Researcher: A lone tryptophan sits on a helix at the binding site of our target, a Bro-N domain-containing protein from Bacillus.

The target sequence: MNLHKDRNLNATDIKKYFSFLYNDKQIRVVLTTSNQFLFVGYDIGKNAIGIKNPYSLIENMDNRSKYSAVITFNQDINPQRYILVDLEGLHHMVYRARKVKVNRLDFIHWAISIEKNIL

The starting minibinder: SGKIRFDFDDPNPVPNDIHVIIHDGDIEVTVKLKKNGRVTVEAAADVSVAEIARVLEDRAPKVYRRFVRLLREHRPDFYREVMRS

Predicted starting complex, target first:
Amino acid sequence: MNLHKDRNLNATDIKKYFSFLYNDKQIRVVLTTSNQFLFVGYDIGKNAIGIKNPYSLIENMDNRSKYSAVITFNQDINPQRYILVDLEGLHHMVYRARKVKVNRLDFIHWAISIEKNIL
Amino acid sequence: SGKIRFDFDDPNPVPNDIHVIIHDGDIEVTVKLKKNGRVTVEAAADVSVAEIARVLEDRAPKVYRRFVRLLREHRPDFYREVMRS
């Protein structure tokens, strides 16, 4: 099955919204109606990895690990387009970055643990 | 202050520190779960413990179960308030 095309989430595909803090920096997360736990890719890159422009890491990621969605998080005045990544995408971002502000293994374990301990 | 806050020491800690802010309408619930066993649940002072429990039950059911267990063990007055609602 070929899943290389852009994947959009509809407004009704997201049932839960979370704002996590990792080392006092925001990592936003959603739960889809298909029970996927997806991370805001920009937050991973900027707040966990510590790079100014995380989009280069996201652009080269396997399309199966990323989605585009228009979302209004609580801090947003207007709907905004976000790229959401699954855990595999998060793993690729963390291990593809040349420098990472956080301990890579600890951050991956954190990302796994939030799903297991919240839901 | 302007907050209601619960602090517990849980002998069954999470394996990683978790800090999450959960919104449900106008209600904001802040949860900290530490691997050392410290658990903090916090909301605005005008939010009841029953409302906190309902937000957690709907949005974060594993946190809800942990919170209710800790209330039962340490604050049975608030546990009864949650169970009555």
């Amino acid at each position: 099955m070929n899943l290389h095309k852009d994947r959009n989430l509809n407004a009704t595909d997201i049932k839960k919204y979370f704002s996590f803090l990792y080392n006092d920096k925001q990592i936003r997360v959603v739960l889809t109606t298909s029970n996927q736990f997806l991370f805001v890719g920009y937050d991973i890159g900027k707040n966990a990895i510590g790079i100014k422009n995380p989009y280069s890491l996201i652009e080269n990621m396997d399309n199966r690990s990323k989605y585009s969605a228009v979302i209004t998080f609580n801090q947003d005045i207007n709907p905004q387009r976000y790229i959401l990544v699954d855990l595999e995408g998060l793993h690729h971002m963390v291990y593809r970055a040349r420098k990472v502000k956080v301990n890579r293994l600890d951050f991956i374990h954190w990302a796994i643990s939030i799903e297991k301990n919240i839901l | 202050s302007g907050k209601i806050r619960f602090d517990f020491d849980d002998p069954n800690p999470v394996p990683n520190d978790i800090h999450v802010i959960i919104h449900d309408g106008d209600i904001e619930v802040t949860v900290k779960l530490k691997k050392n066993g410290r658990v903090t649940v916090e909301a605005a002072a005008d939010v009841s413990v029953a409302e906190i429990a309902r937000v957690l039950e709907d949005r974060a059911p594993k946190v809800y179960r942990r919170f209710v267990r800790l209330l039962r063990e340490h604050r049975p007055d608030f546990y009864r308030e949650v169970m009555r609602s």

How do they meet?

Modeller: All structures and binding effects here come from computation, not measurement. The binder's second strand pairs with the target backbone at S19 and L21, and the preceding loop rests against that tryptophan, W110. The binder's second helix meets the end of the target chain, K116 to L119.

Researcher: The first round changes the binder from P to L at position 15 and K to F at position 62. What happens?

Modeller: Binding is predicted to weaken greatly. Binder K62 lies along target K116 to L119, hydrogen bonding to the backbones of K116 and I118. F62 only rests against N117 and I118, and L15 loses proline's faint contact. The missing bonds may matter, but neither replacement is tested alone.

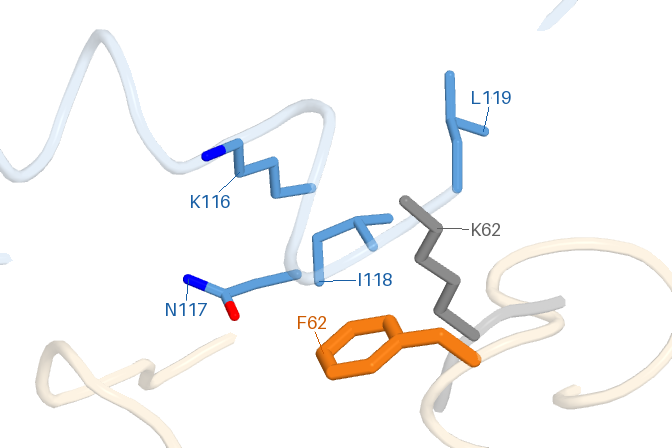
K to F at position 62 beside target K116 to L119, with the old side chain gray, the new one orange and target residues blue. Here and below, any dashes link polar atoms that lie close in one sampled model; the description keeps to bonds found in a majority of the models.

Researcher: What about P to I at position 15 and V to T at position 20?

Modeller: That underperforms badly in silico, and no reliable pose emerges. In the parent sequence, strand residue V20 sits against target F18 and F20. Threonine's hydroxyl plausibly suits this aromatic patch poorly, though losing the loop proline could contribute.

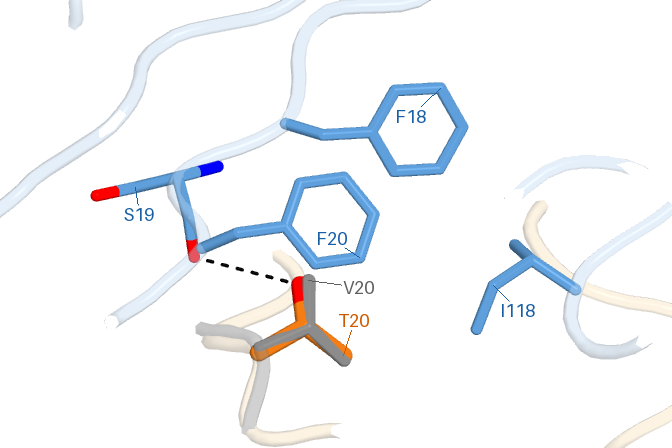
V to T at position 20, with target F18, S19, F20 and I118.

Researcher: And V to Y at position 14 with H to N at position 19?

Modeller: The pair is expected to hurt considerably. Yet loop position 14 still touches target N117, and strand position 19 keeps its backbone bond and packing with target L21. The contacts don't explain the drop.

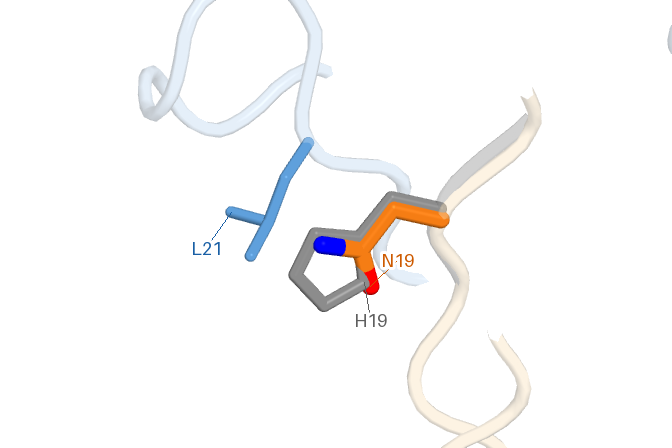
H to N at position 19, next to target L21.

Researcher: Next come D to L at position 17, H to Y at position 23 and P to E at position 61.

Modeller: Predicted binding is much weaker. Y23 touches target N74 without histidine's hydrogen bond. E61 trades proline's contact with target L119 for a backbone bond to I118, and binder D58 loses its bond to target K16. Position 17 only grazes target W110 either way, so I suspect the other changes.

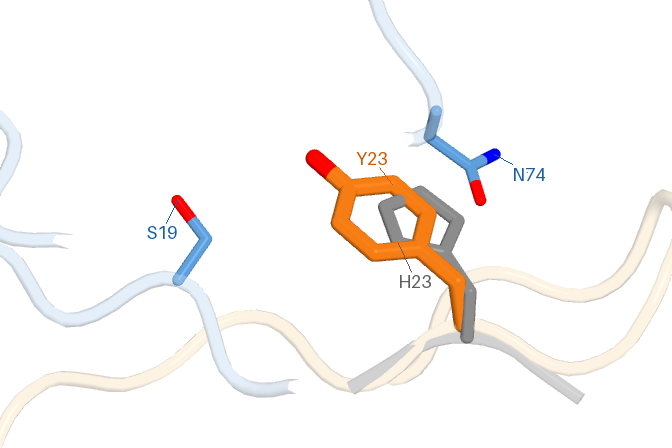
H to Y at position 23, near target S19 and N74.

Researcher: How do H to L at position 19, I to Y at position 21 and K to I at position 62 fare?

Modeller: They underperform severely in silico, with no dependable pose to inspect. Positions 19 and 21 normally pair with the target strand, while K62 holds the target's chain end, so both regions may be disturbed at once.

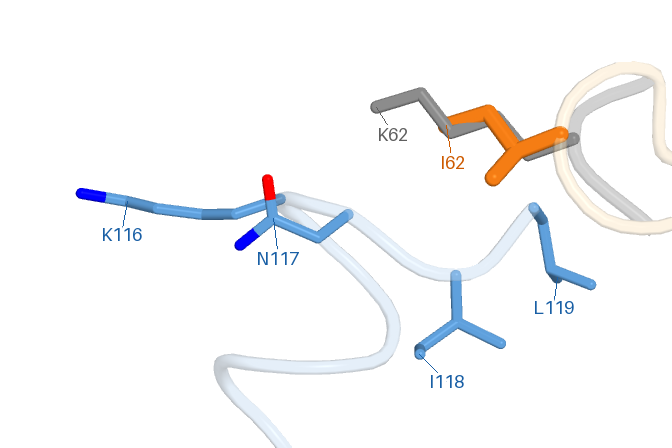
K to I at position 62, with target K116 to L119.

Researcher: Suppose we take V to F at position 14 and V to F at position 63.

Modeller: That is expected to hurt a great deal. The rings keep the valines' target partners, N117 and I118 respectively, but their neighbours suffer. Binder I18 leaves target I114, and binder K62 loses its packing against target K116 and its backbone bond to I118. The added bulk may push the surfaces apart.

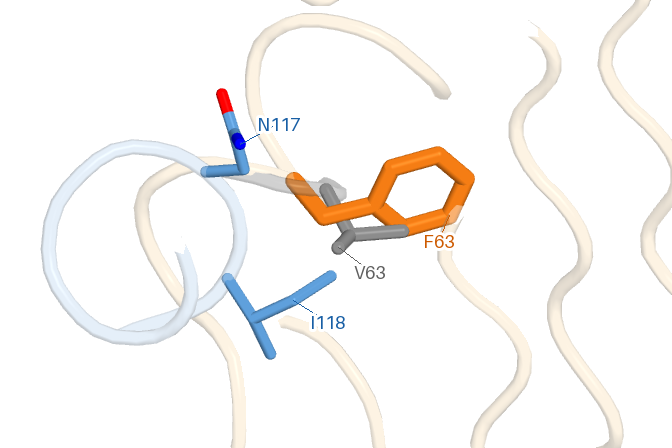
V to F at position 63, beside target N117 and I118.

Researcher: What of D to S at position 17, D to I at position 58 and A to P at position 60?

Modeller: Together they are predicted to weaken binding sharply. In the first helix, I58 exchanges a backbone bond to target K16 for packing against K16 and F18. P60 takes over target L119 from binder P61, and S17 stays marginal. The binder strand gains contacts, including a salt bridge from D24 to target K16, but loses its contact with target I114 and its hydrogen bond to N74. The gains apparently don't compensate.

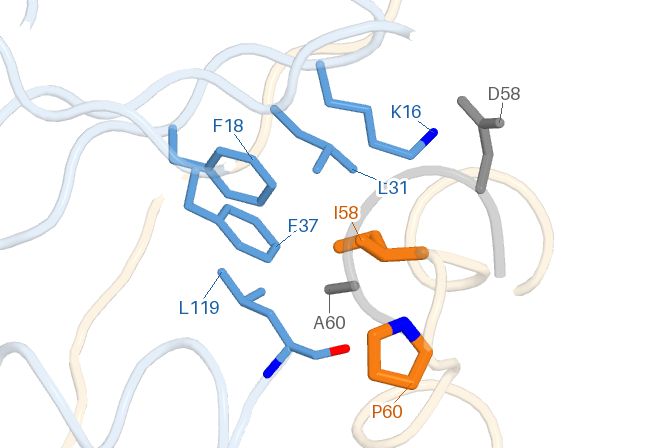
D to I at position 58 and A to P at position 60 near target K16, F18 and L119, with the old binder laid onto the new pose.

Researcher: And H to I at position 19 with K to W at position 62?

Modeller: This underperforms by a wide margin in silico, and the binder cannot be placed with confidence. Tryptophan may be a poor substitute for lysine's flexible chain and charged tip, but position 19 changes too.

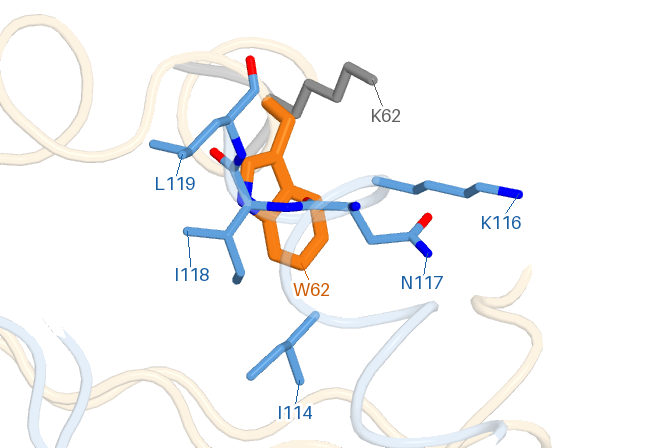
K to W at position 62 near target I114 and K116 to L119, with the variant laid onto the parent's pose.

Researcher: Now P to A at position 15, N to D at position 16 and E to R at position 57.

Modeller: These are expected to hurt, though less severely. Binder N16 lies against target H109, W110 and S113, whereas D16 retains only S113. A negative charge may be unwelcome near target D106. Neither A15 nor R57 makes lasting contact.

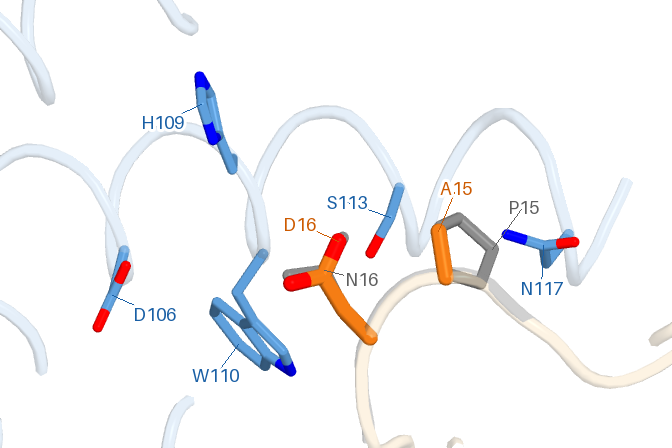
N to D at position 16 and P to A at position 15, with target D106, H109, W110 and S113.

Researcher: What about N to H at position 16, D to N at position 17 and R to Q at position 59?

Modeller: This set is predicted to strengthen binding and becomes the parent sequence. H16 keeps target H109 and W110, gives up S113 and hydrogen bonds to D106. N17 still just brushes W110. Q59 forms a backbone hydrogen bond with target K16, which arginine hardly touches. Histidine's ring may suit its aromatic neighbours, but the credit belongs to the trio.

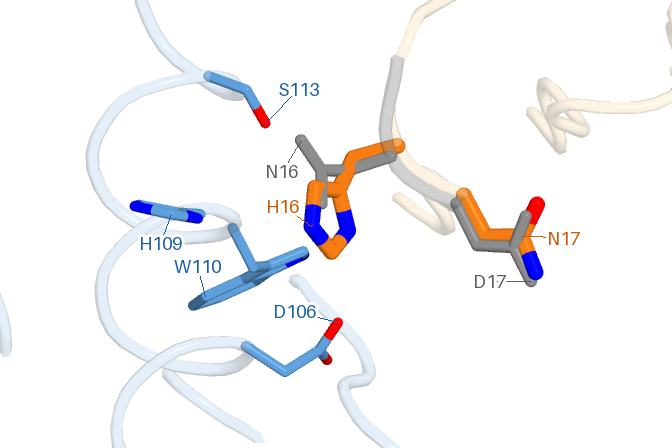
N to H at position 16 and D to N at position 17, with target D106, H109, W110 and S113.

Researcher: Then I to R at position 4 and D to E at position 24?

Modeller: The pair outperforms the parent sequence in silico, and both replacements carry forward. Neither strand position touches the target consistently, before or after, so the contacts leave this gain unexplained.

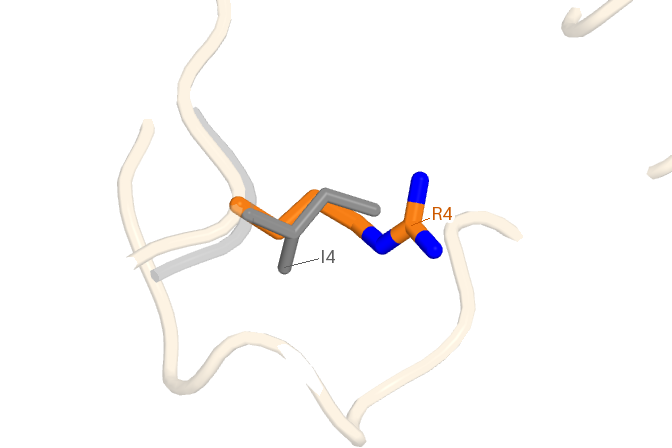
I to R at position 4, with no target residue close enough to draw.

Researcher: How about P to Y at position 15, H to T at position 16 and V to T at position 63?

Modeller: They are predicted to weaken binding substantially. Binder H16 rests against target H109 and W110, but the smaller T16 reaches only W110. T63 loses valine's contact with target I118, and Y15 finds no lasting partner. Threonine is about the size of valine, so its polarity may be the trouble at position 63, though the three effects can't be separated.

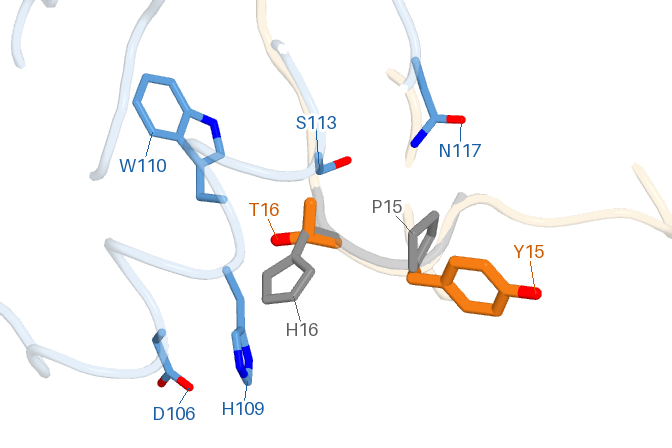
H to T at position 16 and P to Y at position 15, with target H109, W110, S113 and N117.

Researcher: The next round has V to I at position 14, E to D at position 24 and Q to Y at position 59.

Modeller: Predicted binding is essentially unchanged, so the parent sequence stays. I14 keeps target N117, and D24 remains out of contact. Y59 rests against target K16 and F18 in place of a backbone bond, while binder D58 swaps its backbone bond to K16 for a salt bridge. These exchanges may cancel out.

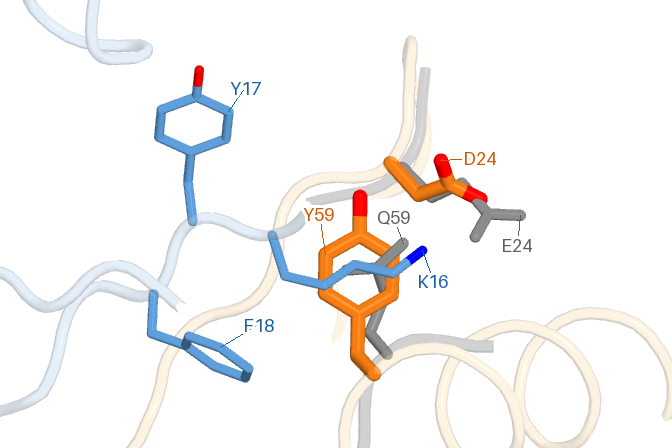
Q to Y at position 59 and E to D at position 24, with target K16, Y17 and F18.

Researcher: What follows from I to Q at position 21, A to W at position 60 and V to P at position 63?

Modeller: That combination is expected to hurt badly. Q21 preserves the backbone pairing with target S19, and W60 reaches target F20 as well as I118. But P63 lets go of I118, binder P61 leaves target L119, and binder K62 loses its backbone bond to I118. Proline may distort the start of the second helix, or tryptophan may crowd it.

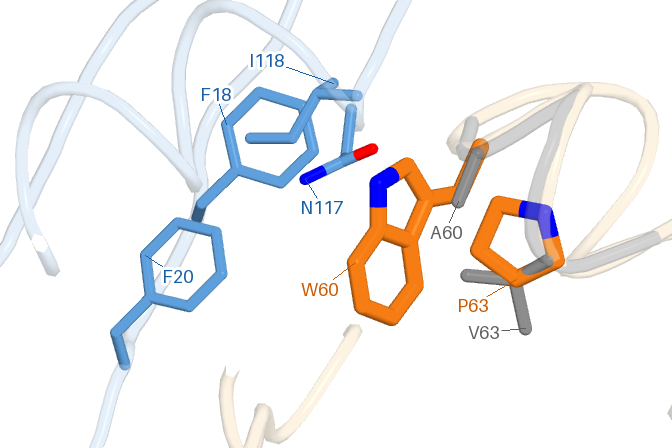
A to W at position 60 and V to P at position 63, with target F18, F20, N117 and I118.

Researcher: And I to V at position 18, H to Y at position 23 and A to L at position 60?

Modeller: This variant underperforms the parent sequence in silico. Binder I18 spans target F20, I114, N117 and I118, while the shorter V18 keeps only F20 and I118. Y23 again lacks the hydrogen bond to target N74. L60 picks up target F18 as binder V20 loses it, so the larger side chain may simply displace a neighbour.

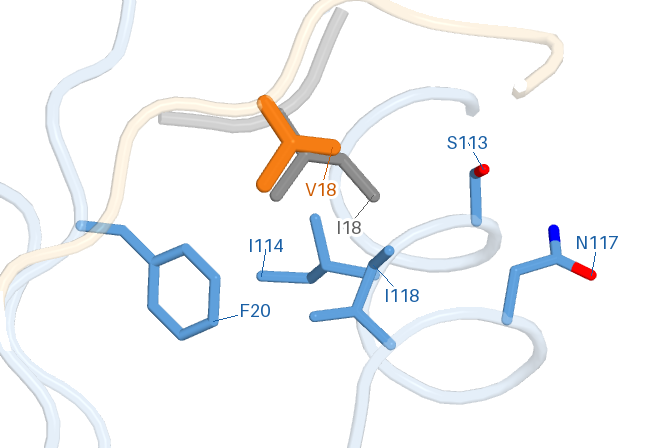
I to V at position 18, with target F20, I114, N117 and I118.

Researcher: Consider V to I at position 20, V to S at position 63 and R to M at position 65.

Modeller: Binding is predicted to weaken greatly. I20 adds target I118 to its contacts with F18 and F20, and S63 replaces packing against I118 with hydrogen bonds to its backbone. M65 loses arginine's faint touch on target L119. Elsewhere, binder I18 leaves target N117, and binder Q59 loses its bond to target K16. The new bonds may be a poor exchange for valine's nonpolar fit.

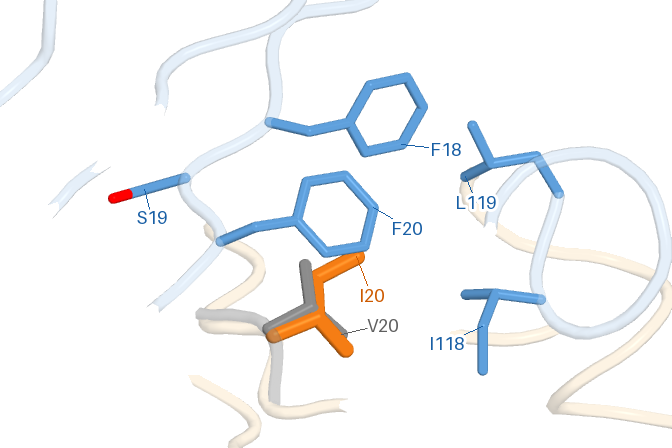
V to I at position 20, with target F18, F20, I118 and L119.

Researcher: Which design comes out best overall?

Modeller: The parent sequence carrying R4, H16, N17, E24 and Q59. It far outperforms the starting design in silico, and its interface is predicted with confidence.

Its sequence: SGKRRFDFDDPNPVPHNIHVIIHEGDIEVTVKLKKNGRVTVEAAADVSVAEIARVLEDQAPKVYRRFVRLLREHRPDFYREVMRS

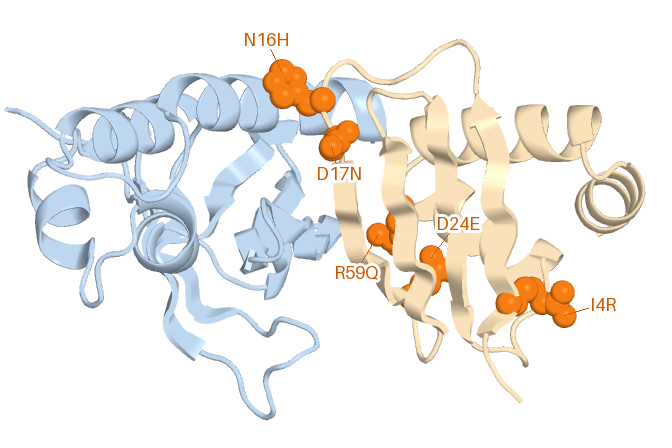
The whole final complex, with the target pale blue, the binder pale orange and side chains that differ from the start as orange spheres.

Researcher: So what does this target want from a binder?

Modeller: The predictions favor a strand whose positions 19 and 21 pair with the backbone of target L21 and S19. Branched, nonpolar I18 and V20 cover the target's F18, F20, I114 and I118, while binder H23 hydrogen bonds to target N74. In the loop, they favor keeping P15 and placing histidine at position 16 against target H109 and W110, although its bond to D106 doesn't persist in the final model.

At the target's chain end, they favor lysine at binder position 62, which both packs and hydrogen bonds, flanked by compact A60, P61 and V63. Binder D58 and Q59 add backbone bonds with target K16.

Replacements always come in groups, so the cautions are inferences. Avoid hydrophobic substitutes for K62, extra bulk at position 60, aromatic rings at position 14, polar side chains at positions 20 and 63, and aspartate or threonine at position 16. New contacts are not expected to help much when they cost the existing ones.